The binder covered a stretch of peptide deformylase running from a loop near the N-terminus, across an exposed helix, to a pocket lined by hydrophobic and polar side chains, with an acidic C-terminal segment nearby. This enzyme removes the formyl group from the first methionine of newly made proteins. The starting minibinder had 64 residues, arranged as two helices and a tail.

Target sequence: MKRQAYVRRILIEPDPLLHKVAKKVGDLELRMPLTQQLIDDMLATMYAAPGIGLAAPQVGVAKRIVVVHVGDDPQAHAIVNPVLSDFEGEVVAPEGCLSIPGKVGDVTRAERCRVSGLERNGKKTSFLAEGMLARCFQHEVDHLDGILILDKAQNIRDAVPVETPEKEREEEGNTSVARIEA

Starting binder sequence: SEEERRKRRARRRLRWLKRIIKAITEMEEEGLITSEELLRLLPMVWKARRRAAAILGGEDVPQM

Every structure and outcome here came from prediction rather than measurement. Each candidate was built from the best design so far, called the reference, and compared with it. All changes were made to the binder.

## Candidate 1: Ile21Phe

Ile21Phe registered as about level with the reference in predicted affinity. In the first helix, Ile21 had rested against the target's Ala48. The larger ring kept that contact and reached target Tyr47, but the binder shifted, gaining contacts elsewhere while its Thr25 left target Val7. These effects may have cancelled, and Ile21 stayed.

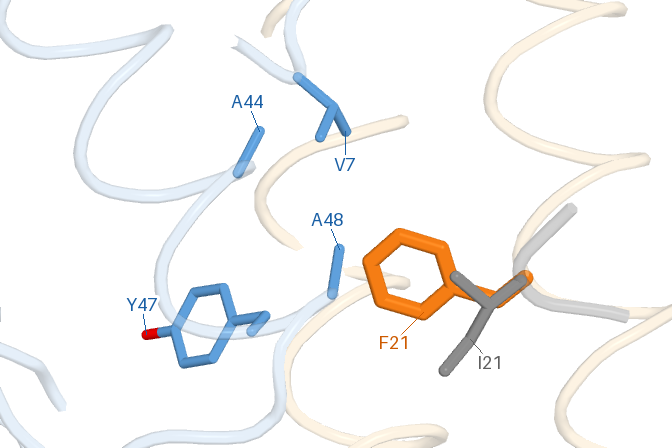
Ile21Phe, with the old side chain in gray, the new one in orange, and target Val7, Ala44, Tyr47 and Ala48 in blue. These views use one predicted model apiece and draw its polar contacts as dashes; only those that persist from model to model count as bonds in the text.

## Candidate 2: Arg49Phe

The prediction was that Arg49Phe greatly strengthened binding. Both side chains, projecting from the second helix, lay against the target's Pro50. Aromatic rings often stack well on proline, so phenylalanine plausibly suited this spot better than a flexible, charged arginine. The binder's neighboring Arg50 also gained a contact with target Ile52. This candidate became the reference.

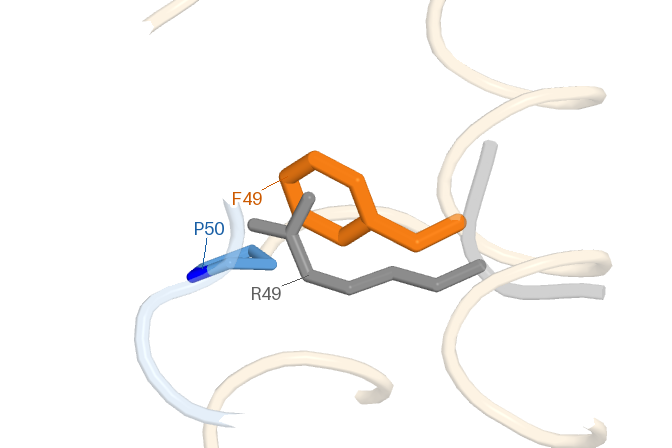
Arg49Phe beside the target's Pro50.

## Candidate 3: Arg5Asp, Arg15Asp, Trp46Ile

In terms of predicted binding, combining Arg5Asp, Arg15Asp and Trp46Ile was a large step backward. In the first helix, Arg5 had lacked a steady partner, while Arg15 had touched target Glu163. Trp46, in the second, had nestled among target Tyr47, Ile52 and His69 and hydrogen-bonded to the Gly51 backbone. The new binder could not be placed reliably, and the loss could not be pinned on one change. None was kept.

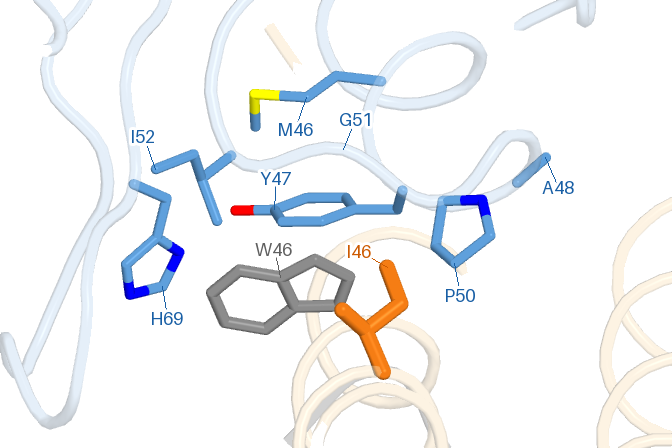
Trp46Ile among target residues including Tyr47, Gly51, Ile52 and His69.

## Candidate 4: Gln63Asn

Given Gln63Asn, the candidate was expected to fall far short of the reference in binding. This tail position kept its backbone hydrogen bond to target Ile52 and its contact with Leu98, but no longer touched Gly96. The binder shifted, and its Pro62 left target Met132. Both side chains end in an amide, so glutamine's extra length probably mattered. Gln63 remained.

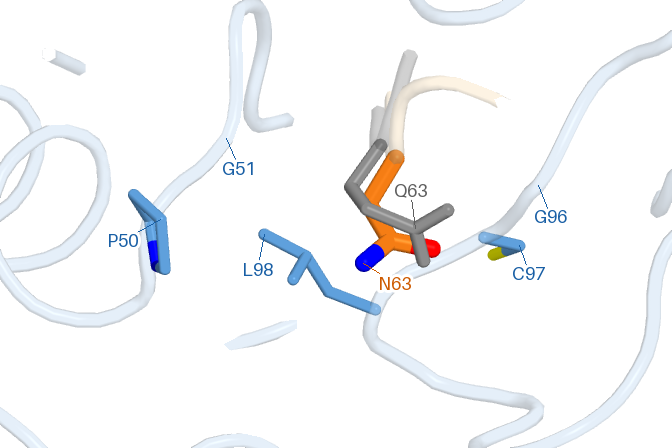
Gln63Asn near the target's Gly96, Cys97 and Leu98.

## Candidate 5: Trp46Phe

Predicted affinity following Trp46Phe turned out far lower, and the change was dropped. Phenylalanine is aromatic but lacks the ring NH that tryptophan offered to the backbone of target Gly51. Losing that bond may have mattered in this reference, or the new ring may have fitted poorly. No dependable bound arrangement emerged to settle it.

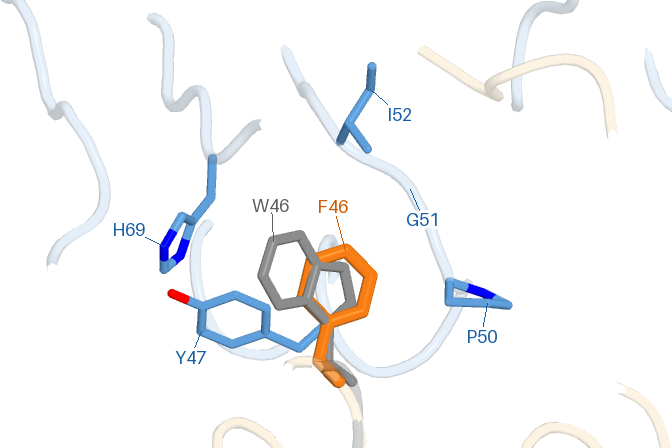
Trp46Phe with target Tyr47, Pro50, Gly51, Ile52 and His69.

## Candidate 6: Met64Ser

The Met64Ser change severely compromised modelled affinity. The binder's terminal methionine had occupied the pocket formed by target Ile52, Glu95, Cys136 and His139, with its backbone hydrogen-bonded to Gly96, Leu98 and His139. Small, polar serine presumably could not fill that space, although the binder's placement was too uncertain to show this. The reference stood.

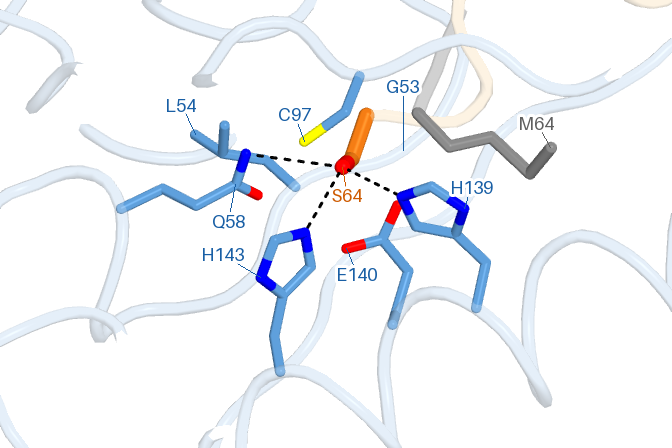
Met64Ser near target Gln58, Cys97, His139, Glu140 and His143.

## Candidate 7: Arg11Asn, Arg12Met, Met64Gln

Arg11Asn, Arg12Met and Met64Gln together registered a steep drop in predicted affinity, gave no convincing complex and were discarded. Neither first-helix arginine had held a steady target contact, which cast suspicion on position 64. Glutamine is about as long as methionine, but its amide is costly to bury. That explanation remained tentative, since Met64Gln was not tried alone.

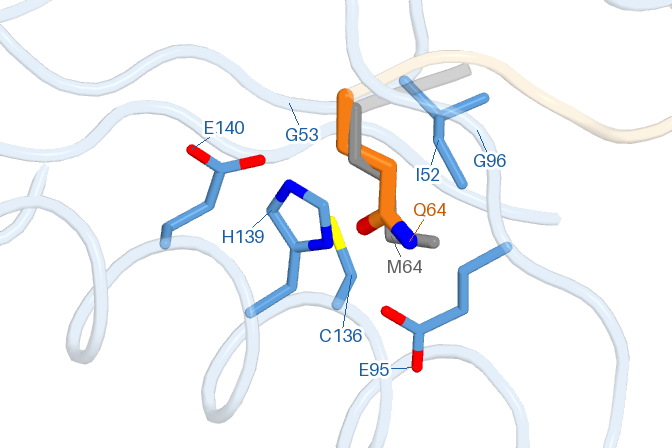
Met64Gln amid target Ile52, Glu95, Cys136 and His139.

## Candidate 8: Glu28His

The computed verdict was that Glu28His strengthened binding by a wide margin. Late in the first helix, Glu28 had only grazed target Tyr6. Histidine settled against that ring and hydrogen-bonded to the backbone of target Ala5. Its ability to offer both a flat face and a hydrogen bond probably outweighed a lost salt bridge between binder Glu36 and target Lys2. This became the reference.

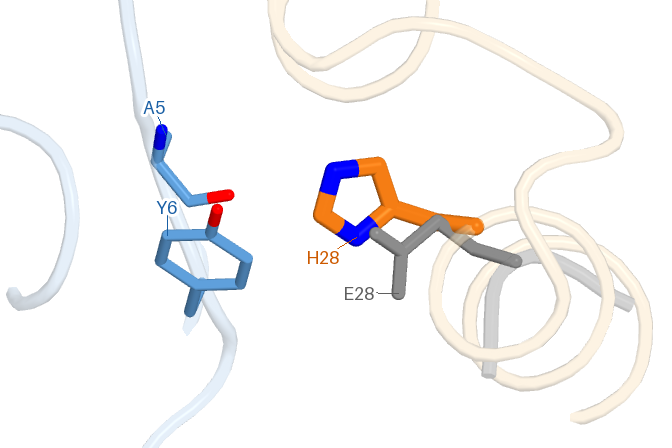
Glu28His alongside the target's Ala5 and Tyr6.

## Candidate 9: Leu14Met, Arg50Met, Asp60Tyr

For predicted binding, the set of Leu14Met, Arg50Met and Asp60Tyr was an improvement over the reference. Met14 preserved the first helix's contact with target Val162, and Tyr60 in the tail leaned on the same valine, which aspartate had only brushed. In the second helix, Met50 covered target Pro50, Gly51 and Ile52, where arginine had reached only Ile52. Better nonpolar packing was a likely cause, though no change could be credited separately. All three were carried forward.

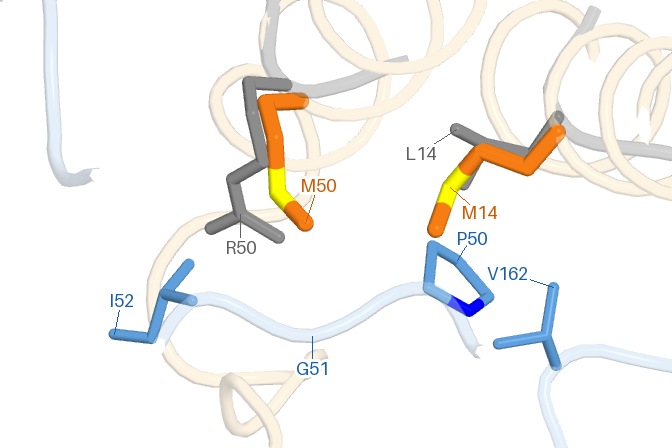
Arg50Met and Leu14Met with target Pro50, Gly51, Ile52 and Val162.

## Candidate 10: Val61Lys

With Val61Lys, the candidate was expected to bind about as well as the reference. This tail residue still lay against target Pro94 and Val104 but lost touch with Glu95. Lysine's hydrocarbon stem may have stood in for valine. Val61 was retained.

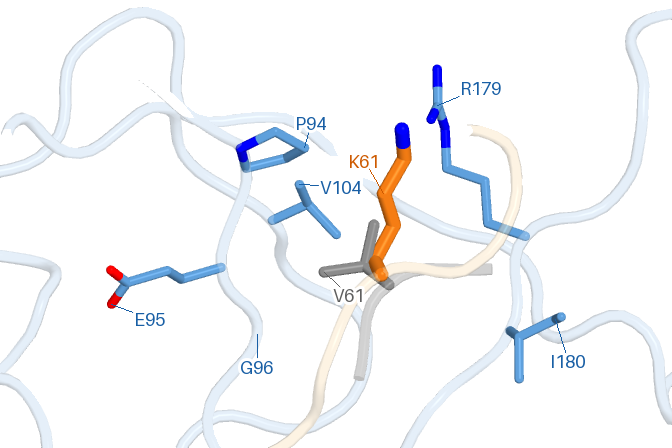
Val61Lys near the target's Pro94, Glu95 and Val104.

## Candidate 11: Met64Phe

Computed affinity after Met64Phe turned out essentially unchanged. The ring kept methionine's neighbors in the pocket and added target Met132 and Arg135. Backbone hydrogen bonds to target Gly96 and Leu98 survived, while the one to His139 did not. The pocket apparently accepted either bulky hydrophobic residue, and Met64 stayed.

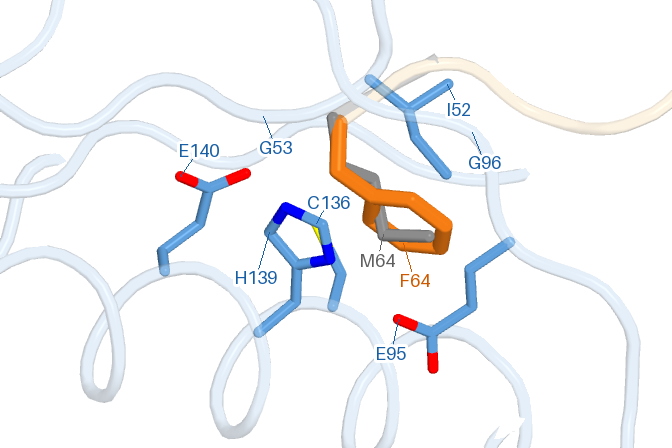
Met64Phe amid target Ile52, Glu95, Gly96, Cys136 and His139.

## Candidate 12: Arg8Lys

The Arg8Lys change left predicted affinity about where it was. Early in the first helix, Arg8 had touched target Glu168 and formed a salt bridge with Glu171, whereas lysine merely skimmed Glu168 and Glu172. The bridge may have been worth little, as is common where water competes for charges, or a new contact between binder Lys18 and target Val162 may have compensated. The reference kept Arg8.

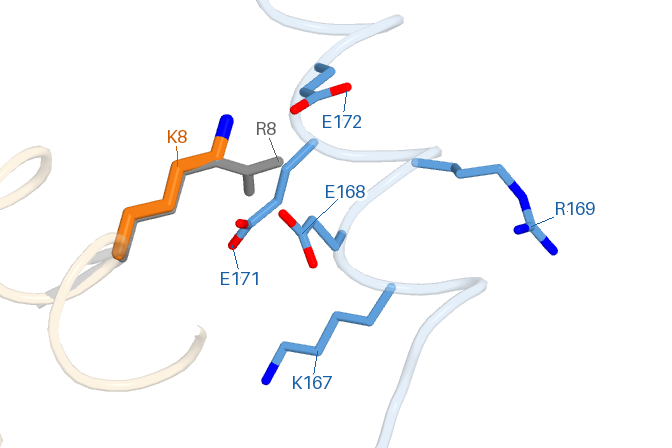
Arg8Lys beside target Glu168, Glu171 and Glu172.

## Candidate 13: Trp46Ser

Trp46Ser came back roughly flat in predicted affinity. Serine touched only target Tyr47, giving up Pro50, His69 and the hydrogen bond to Gly51, while binder Arg51 gained a salt bridge with target Asp72. Tryptophan's hydrogen bond was therefore dispensable here. Changes adopted since Trp46Phe, including nearby Met50, may have made the site more forgiving, but the contacts did not fully explain the contrast. Trp46 remained.

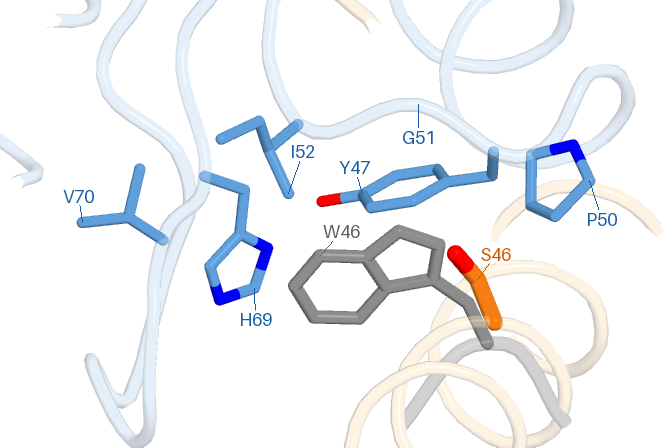
Trp46Ser with the target's Tyr47, Pro50, Gly51 and His69.

## Candidate 14: Leu39Arg

The estimate was that Leu39Arg left binding much the same. In the second helix, Leu39 had contacted target Arg3, Ala5 and Asp40. Arginine lost the last of these and hydrogen-bonded to the backbone of target Arg3, but also came close to that residue's positive charge. Repulsion may have offset the new bond, and the change was not adopted.

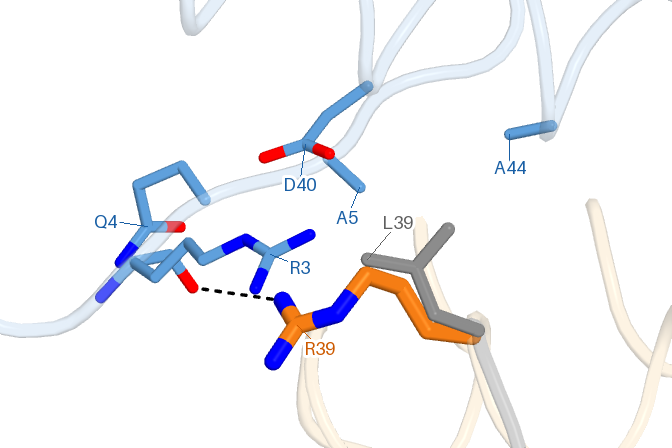
Leu39Arg near target Arg3, Gln4, Ala5 and Asp40.

## Candidate 15: Met44Ser

In terms of modelled binding, Met44Ser was neither a clear gain nor a clear loss. Neither side chain at this second-helix position made a lasting contact with the target, which probably explained why size and polarity mattered so little. The reference was unchanged.

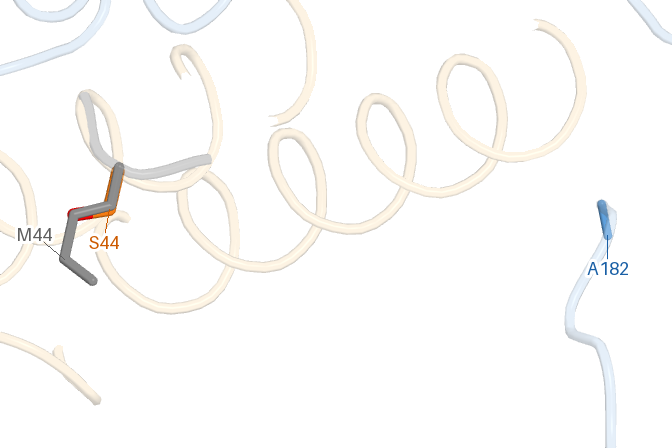
Met44Ser shown with the target's Ala182.

## Candidate 16: Glu30Ala, Pro43Lys, Met44Arg

Given Glu30Ala, Pro43Lys and Met44Arg, the candidate was expected to roughly equal the reference in binding. Positions 30 and 44, one in each helix, had no steady target partner before or after. Lys43 kept proline's contact with target Tyr47 and added a hydrogen bond to the backbone of target Pro74. Despite that bond, the set brought no evident benefit and was left behind.

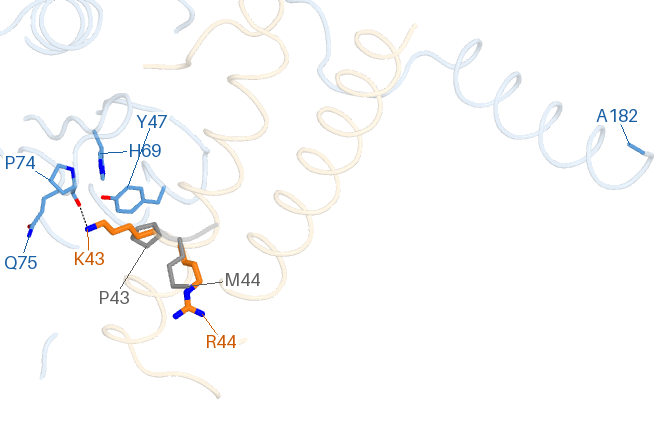
Pro43Lys and Met44Arg with target Tyr47, His69, Pro74, Gln75 and Ala182.

## Candidate 17: Trp16Leu, Pro43Lys, Trp46Pro

Predicted affinity following Trp16Leu, Pro43Lys and Trp46Pro turned out much lower. Position 16, in the first helix, remained without a steady partner. Lys43 still met target Tyr47, and Pro46 touched target Tyr47 and His69 but lost Pro50 and the Gly51 hydrogen bond. Binder Lys18, Thr25 and Leu42 also lost contacts. Since Lys43 and Ser46 had been tolerated in other candidates, proline may have distorted the second helix, though it was not tested alone. The set was rejected.

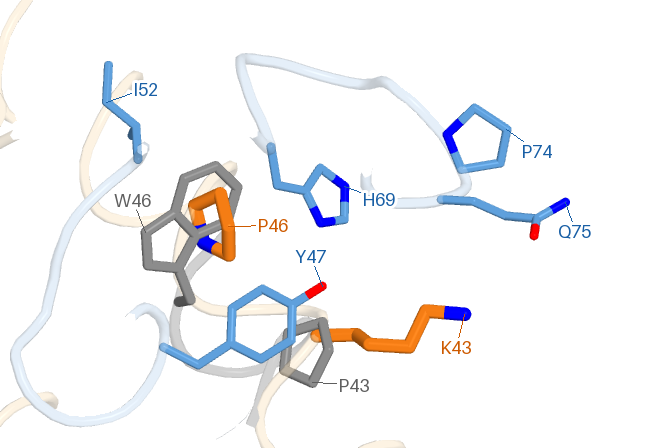
Trp46Pro and Pro43Lys, with the old binder laid onto the new pose, near target Tyr47, Ile52, His69 and Pro74.

## What the predictions favored

The best design overall was candidate 9, carrying Leu14Met, Glu28His, Arg49Phe, Arg50Met and Asp60Tyr. It was predicted to bind far better than the start, with a confidently modelled interface.

Final binder sequence: SEEERRKRRARRRMRWLKRIIKAITEMHEEGLITSEELLRLLPMVWKAFMRAAAILGGEYVPQM

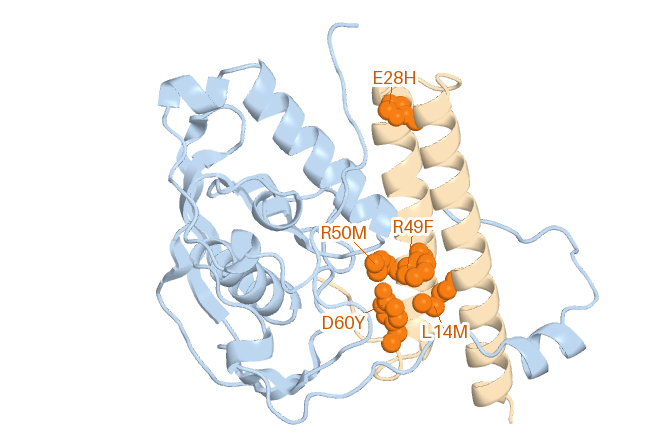
The final complex, with the target in pale blue, the binder in pale orange and side chains that differ from the start as orange spheres.

In the binder's tail, the predictions favored a bulky hydrophobic residue at position 64, either methionine or phenylalanine, and glutamine at 63, with backbone hydrogen bonds to target Ile52, Gly96 and Leu98. Along the helices, they favored rings against rings: Phe49 on target Pro50, and His28 on target Tyr6 with a hydrogen bond to the Ala5 backbone. As a group, the binder's Met14, Met50 and Tyr60 suited the nonpolar patches around target Ile52 and Val162.

The changes to avoid were a small polar residue at binder position 64, a shorter amide at 63 and, less certainly, glutamine at 64. Position 46 needed care: tryptophan was the safest choice and serine was tolerated in the best design, but phenylalanine fared badly in an earlier one, as did combinations containing isoleucine or proline. Binder positions 8, 21, 39, 44 and 61 accepted the single substitutions tried, and extra contacts alone did not guarantee better predicted binding.